Student: The target is a PASTA domain-containing protein from Streptomycetaceae.

Target sequence: MAVLPAQMSNSGGRWHLYVPLLNVPVSLWPAHEWPPAAPVPTLAERERVLDALGYSIPAQDEWSWTEDSDIPGNPATRVRLIATVTVRPVAGGTR

Starting minibinder: MKFSKEEQKDIDFLVKKMGLNSEEELIKVVYEVIKKGDLREVLKFFHKKEDIGKFDNLYVKLMQ

Co-folded model of the target and the binder:
Amino acid sequence: MAVLPAQMSNSGGRWHLYVPLLNVPVSLWPAHEWPPAAPVPTLAERERVLDALGYSIPAQDEWSWTEDSDIPGNPATRVRLIATVTVRPVAGGTR
Amino acid sequence: MKFSKEEQKDIDFLVKKMGLNSEEELIKVVYEVIKKGDLREVLKFFHKKEDIGKFDNLYVKLMQ
Repeated sequence: MAVLPAQMSNSGGRWHLYVPLLNVPVSLWPAHEWPPAAPVPTLAERERVLDALGYSIPAQDEWSWTEDSDIPGNPATRVRLIATVTVRPVAGGTR
Repeated sequence: MKFSKEEQKDIDFLVKKMGLNSEEELIKVVYEVIKKGDLREVLKFFHKKEDIGKFDNLYVKLMQ
């Protein structure tokens, strides 16, 4: 199994990029944070961060954006943006 | 399956966050993830990684 999702979302005023791993505590997931108030990371920045974490985006995949409400079921609450992409471990970078 | 009060709170949150109709529907989703080994269809519902962790905790419990 060489393909898994990576996600980017804004939480606590920062952009976070992480690679969720089933049956692994959240604190141990490969992850990166940008500084508070930083703009949406560029595609190149996201790819460089993922590479540093040991992952690459397959050539045919693109980031997919969805919108979420901060409080479930309450559309009057803050919109939270979520981006997801497929990644795979880079050979020699993840063991 | 018997869940603690804290687990039940997380289950209720997950059902609502994922727009599901029942705990039974959530459990079916978890078994699909167990079968495929992939969170892709679930991630789009959660902007906080800690809430994805709540899903993963349920995954771990149901794998036992």

Tutor: Every structure and outcome here is a prediction, with no binding measurements behind it.

Student: Binder Ile52 rests against target Tyr18 and Trp29, while binder Asp56 touches target Leu22 and hydrogen-bonds to the Asn23 backbone. Is predicted binding worse or better with p.Ile52Glu/p.Asp56Lys?

Tutor: Far worse, so the starting design remains our baseline. No reliable bound arrangement emerges. Putting a charge against two aromatic rings is probably costly, though the charge reversal at 56 may contribute.

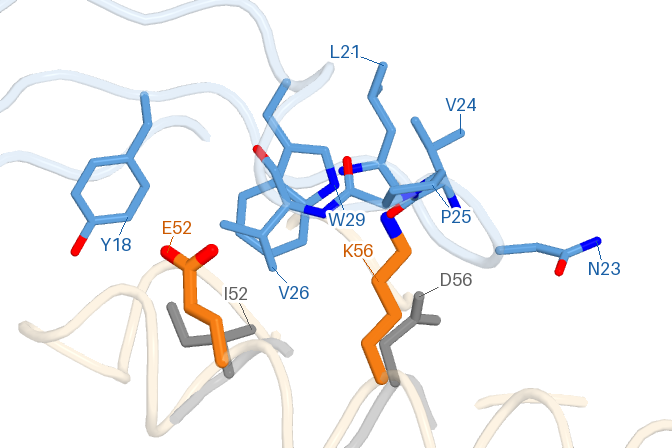
The p.Ile52Glu/p.Asp56Lys variant is overlaid on the baseline pose near target Tyr18, Asn23 and Trp29, with old side chains gray, new ones orange and target residues blue. Throughout, dashed lines are the polar contacts of just the one model drawn; the discussion ignores those that don't recur across predictions.

Student: Binder Lys36 has no lasting target contact, while Lys49 lies against target Tyr18, Val26 and Trp29. I wonder whether p.Lys36Glu/p.Lys49Arg weakens predicted binding.

Tutor: It comes out about equivalent, and the baseline stays. Binder Arg49 keeps those partners, plausibly because it shares lysine's long hydrocarbon stem, and hydrogen-bonds to target His16. Elsewhere, hydrogen bonds to target Ser69 and Asp70 disappear.

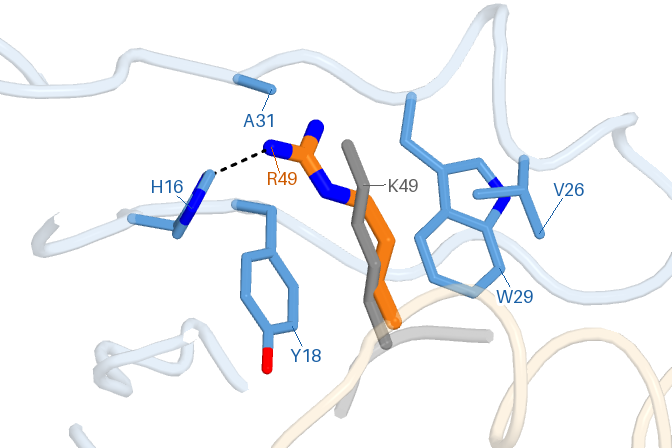
The p.Lys49Arg mutation is shown with target His16, Tyr18, Val26 and Trp29.

Student: Binder Leu43, in helix 3, sits among target Pro5, Gln7 and Pro20, its backbone hydrogen-bonded to that glutamine. True or false: p.Leu43Phe strengthens predicted binding.

Tutor: False; modelled binding gets far weaker, and the variant is dropped. Binder Phe43 touches both prolines but loses target Gln7, while binder Val33, Arg40 and Ile52 also lose contacts. The bulky phenyl ring may wedge the surfaces apart.

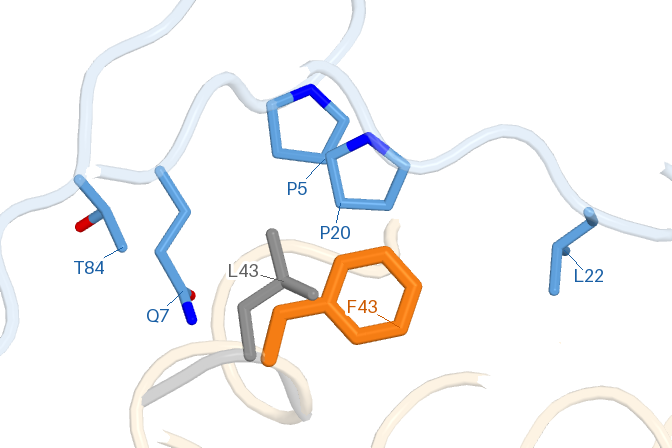
The p.Leu43Phe mutation appears beside target Pro5, Gln7 and Pro20.

Student: Binder Arg40 touches target Pro5, as binder Leu43 does. Is computed binding worse or better with p.Arg40Ile/p.Leu43His?

Tutor: Neither, so the baseline holds. Binder Ile40 still meets target Pro5, and binder His43 keeps target Pro20 and the backbone bond to Gln7. Histidine may fit because it is smaller than phenylalanine, and new packing on target Thr84 and Pro20 may offset losses at Leu22 and Asn23.

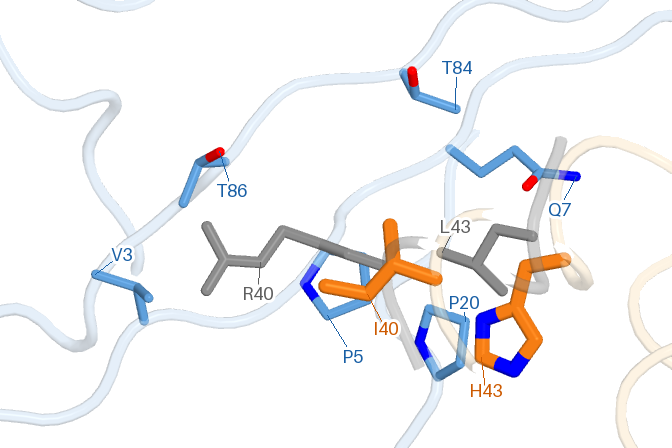
The p.Arg40Ile/p.Leu43His pair is drawn with target Pro5, Gln7, Pro20 and Thr84.

Student: The binder's loop residue His47 hydrogen-bonds to target Asp68 and Asp70, leans on Arg80 and Ile82, and bonds through its backbone to Ser9. Would p.His47Thr/p.Lys49Trp, which also replaces the lysine by target Tyr18, make a weaker predicted binder?

Tutor: Yes, a far weaker one, and it is discarded. The binder has no dependable placement. Threonine may be too short for histidine's partners, or tryptophan too bulky for lysine's site.

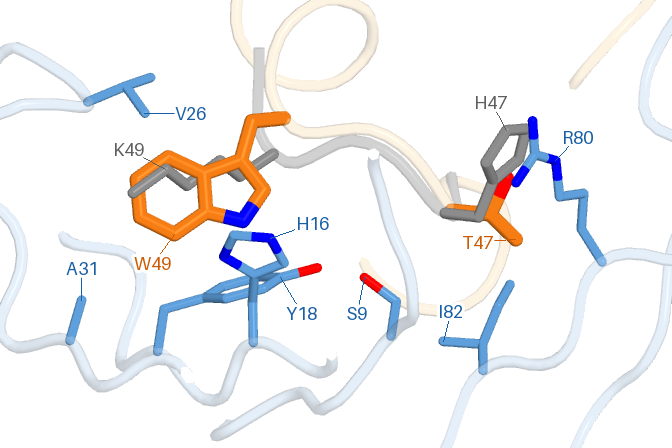
The p.His47Thr/p.Lys49Trp pair is shown near target Ser9, Tyr18, Val26, Arg80 and Ile82.

Student: Binder Lys17 forms a salt bridge with target Asp68, bonds to the Ser69 backbone and touches Pro72. True or false: p.Lys17His/p.Lys49Leu, which also alters the contact with target Tyr18 and Trp29, strengthens modelled binding.

Tutor: False; it is predicted to be far weaker, leaving the baseline in place. The complex is too uncertain to assign contacts. Both replacements sacrifice reach and a dependable positive charge, so either could be responsible.

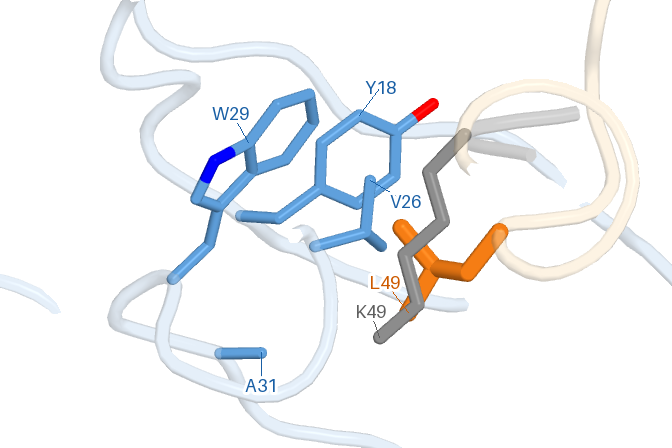
The p.Lys49Leu mutation appears with target Tyr18, Val26 and Trp29.

Student: The mutation p.His47Gly removes the side chain that meets target Asp68, Asp70, Arg80 and Ile82. Is predicted binding worse or better?

Tutor: Worse, so histidine stays. Binder Gly47 retains only the backbone bond to target Ser9. New packing elsewhere on target Thr66 and Pro20 apparently cannot replace the ring's contacts, and glycine may also loosen the loop.

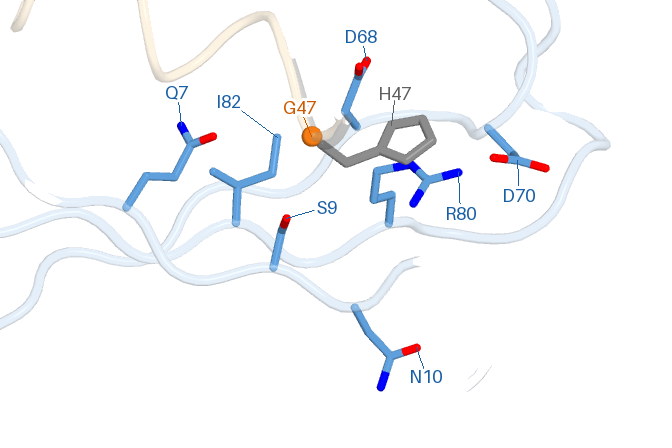
The p.His47Gly mutation is drawn among target Ser9, Asp68, Asp70, Arg80 and Ile82.

Student: I wonder whether p.His47Phe, placing a different ring by those target aspartates, weakens computed binding.

Tutor: Yes, greatly, and it is not kept. No trustworthy docking is predicted. Phenylalanine is larger and lacks histidine's hydrogen-bonding nitrogens, suggesting that this charged site needs more than an aromatic ring.

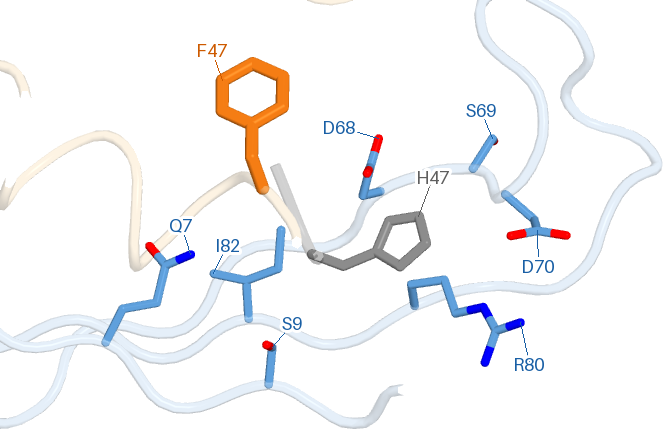
The p.His47Phe variant is overlaid on the baseline pose near target Asp68, Asp70, Arg80 and Ile82.

Student: Binder Leu39 touches target Leu22, and binder Lys49 spans target Tyr18, Val26 and Trp29. True or false: p.Leu39Ala/p.Lys49Asp strengthens predicted binding.

Tutor: False; expected binding falls sharply, and the baseline stands. The binder's position becomes uncertain. Alanine offers less hydrophobic surface, and short, negative aspartate probably suits the aromatic patch poorly, but their effects cannot be separated.

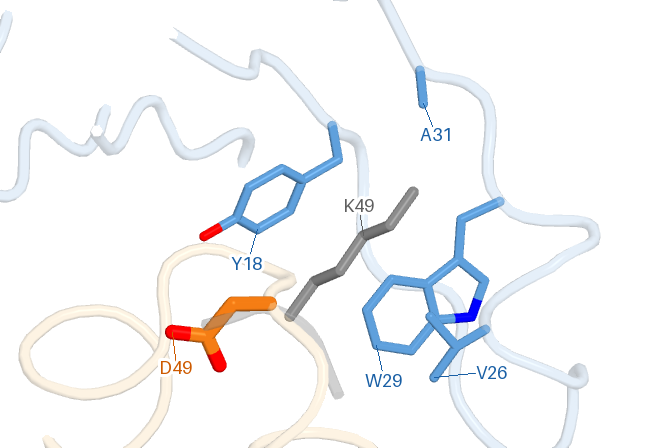
The p.Lys49Asp mutation is overlaid on the baseline pose beside target Tyr18, Val26 and Trp29.

Student: Binder Lys17 meets target Asp68, Ser69 and Pro72, while binder Arg40 touches only target Pro5. Is modelled binding worse or better with p.Lys17Arg/p.Arg40Lys?

Tutor: Better, and this becomes the baseline. Binder Arg17 keeps the old contacts and adds a hydrogen bond to the target's Asp70 backbone, as its branched tip allows. Binder Lys40 keeps target Pro5 and gains packing on Thr84, a salt bridge with Asp61 and a hydrogen bond to Thr86. Either set of additions could explain the gain.

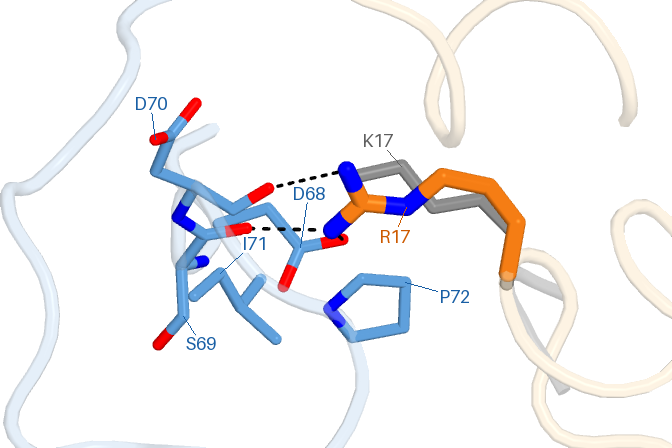
The p.Lys17Arg mutation is shown with target Asp68, Ser69, Asp70 and Pro72.

Student: Binder Lys49 and Ile52, in helix 4, both cover target Tyr18 and Trp29. Does p.Lys49Pro/p.Ile52Val make a weaker predicted binder?

Tutor: Yes, far weaker, so neither mutation is retained. Binder Pro49 reaches only target Tyr18, while binder Val52 touches target Pro20 and Trp29. The shorter side chains probably cover the patch less well, and proline may disturb the helix.

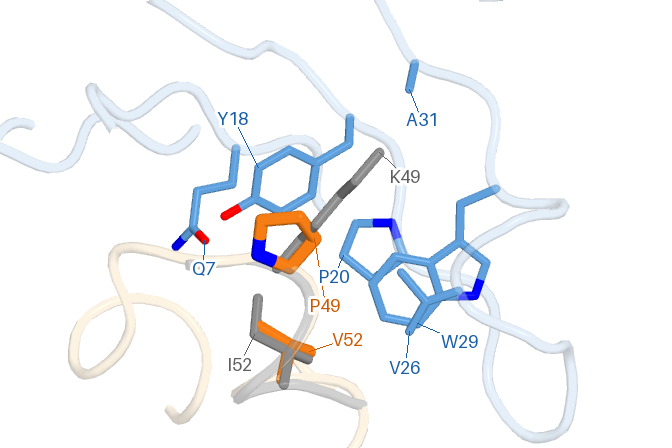
The p.Lys49Pro/p.Ile52Val pair appears with target Tyr18, Pro20, Val26 and Trp29.

Student: Binder Glu6, in helix 1, has no persistent target partner. True or false: p.Glu6Lys strengthens computed binding.

Tutor: False; the prediction is essentially unchanged, and glutamate stays. Binder Lys6 finds no partner either, so the charge reversal is probably too remote to matter.

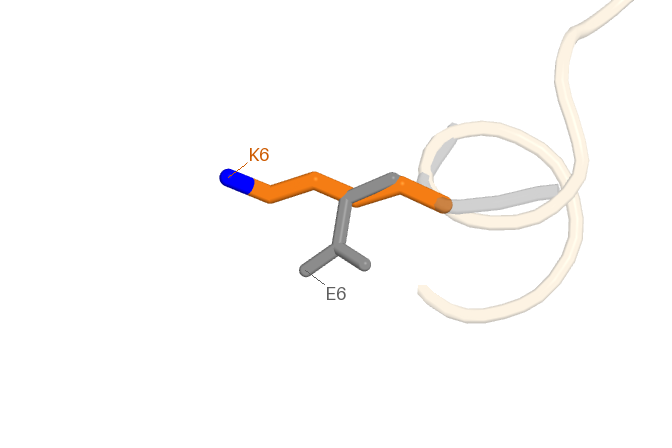
The p.Glu6Lys mutation is shown with no target residue close enough to draw.

Student: Binder Lys40 now engages target Pro5, Asp61, Thr84 and Thr86, while binder Lys49 still covers the aromatic patch. Is predicted binding worse or better with p.Lys40Arg/p.Lys49Pro?

Tutor: Far worse, and the baseline is kept. Binder Arg40 retains only target Pro5, and binder Pro49 again loses target Val26 and Trp29. Proline's presence in two poor variants makes it suspect, though the lost polar contacts at 40 may also matter.

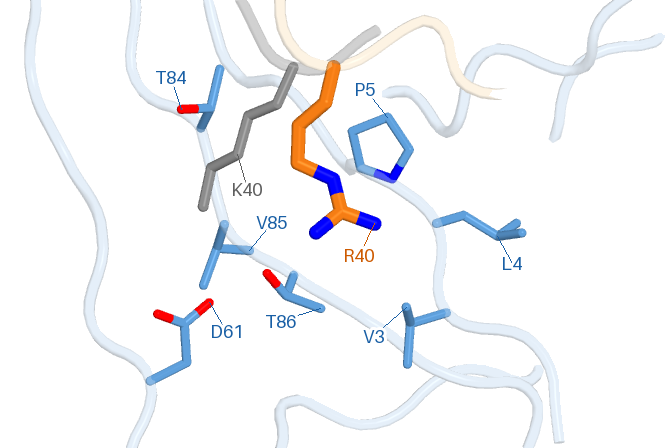
The p.Lys40Arg mutation is drawn near target Pro5, Asp61, Thr84 and Thr86.

Student: Binder Lys35 makes no regular target contact, while Asp56 meets target Leu22 and the Asn23 backbone. I wonder whether p.Lys35Glu/p.Asp56Asn weakens modelled binding.

Tutor: It is predicted to be stronger, in fact, and both mutations join the baseline. Binder Asn56 keeps those contacts and adds a hydrogen bond to the target's Val24 backbone, although binder Lys40 loses its bond to target Thr86. Unlike aspartate, asparagine has a side chain that donates hydrogen bonds, which may explain the gain. Binder Glu35 has no partner, but could help indirectly.

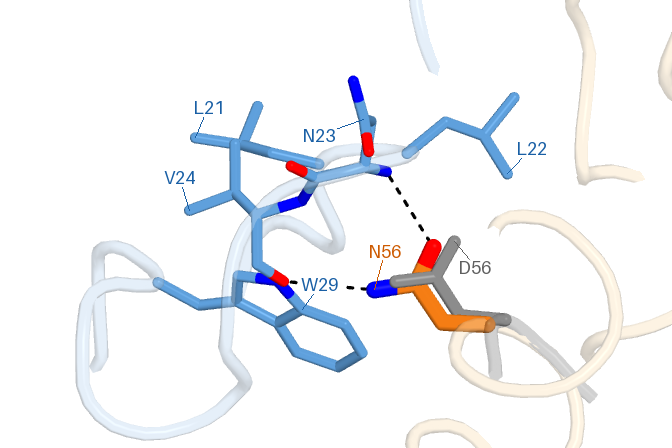
The p.Asp56Asn mutation appears beside target Leu22, Asn23 and Val24.

Student: Binder Leu26, in helix 2, has no sustained contact with the target. True or false: p.Leu26Ala strengthens predicted binding.

Tutor: True, computed binding improves, giving a new baseline. Binder Ala26 also stays off the target. Binder Leu39 gains target Pro5, and binder Lys40 bonds with target Asp61 and Thr86, while binder Lys16 and Val33 lose contacts. The helices may settle differently, but no direct contact explains the result.

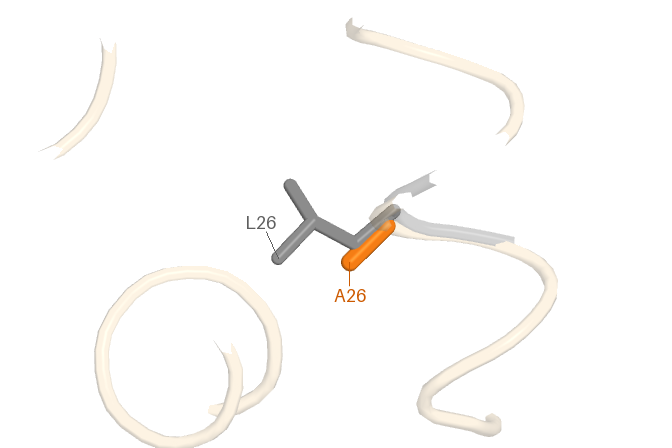
The p.Leu26Ala mutation is shown without any target residue within drawing range.

Student: Binder Met1, at the chain's tip, has no stable target partner. Is expected binding worse or better with p.Met1Pro?

Tutor: Neither, so methionine remains. Binder Pro1 also lacks a partner, which probably explains the indifference.

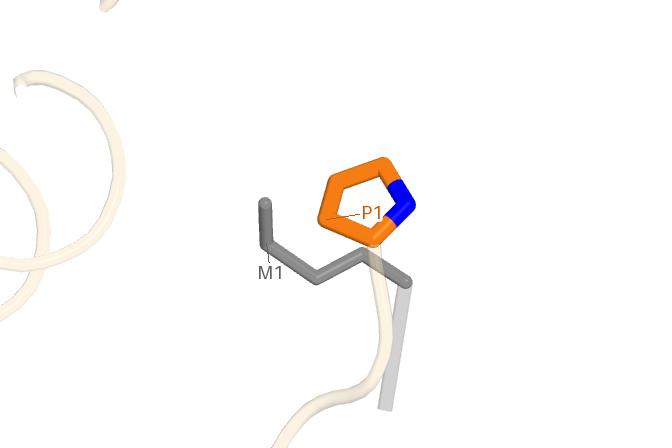
The p.Met1Pro mutation appears with no target residue near enough to include.

Student: Which design is best overall?

Tutor: The one carrying p.Lys17Arg/p.Leu26Ala/p.Lys35Glu/p.Arg40Lys/p.Asp56Asn. It is predicted to bind far better than the start, with a confidently modelled interface.

Final sequence: MKFSKEEQKDIDFLVKRMGLNSEEEAIKVVYEVIEKGDLKEVLKFFHKKEDIGKFNNLYVKLMQ

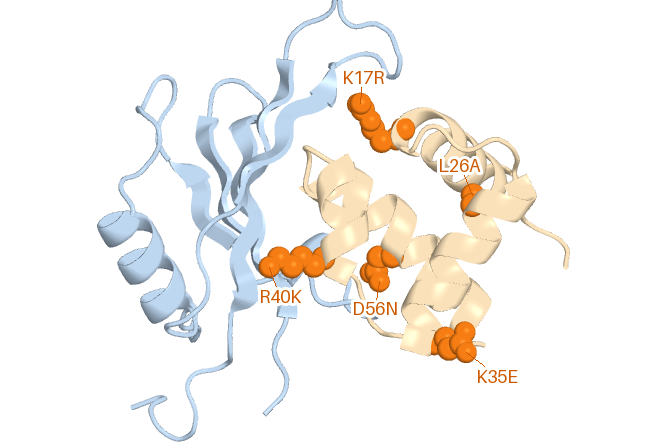
The whole final complex shows the target in pale blue and the binder in pale orange, with side chains that differ from the start as orange spheres.

Student: What does this target want from a binder?

Tutor: The predictions favor nonpolar coverage of two neighboring surfaces. Binder Leu39 and Leu43 together cover target Pro5, Pro20 and Leu22, with binder Phe55 and Tyr59 also against that leucine. Binder Ile52 and a long, positive residue at 49, lysine or arginine, cover target Tyr18 and Trp29.

Around these, they favor well-matched polar groups: binder Arg17 for target Asp68 and the adjoining backbone, binder Lys40 for target Asp61 and Thr86, and binder Asn56 for the target's Asn23 and Val24 backbone, although each arrives in a paired mutation. They also favor keeping binder His47 against target Arg80 and Ile82, and alanine over leucine at binder position 26, outside the interface.

They argue against phenylalanine at binder position 43 or 47, and glycine at 47. With less certainty, since the evidence comes from pairs, they discourage acids facing the aromatic patch and proline, leucine or tryptophan at binder position 49.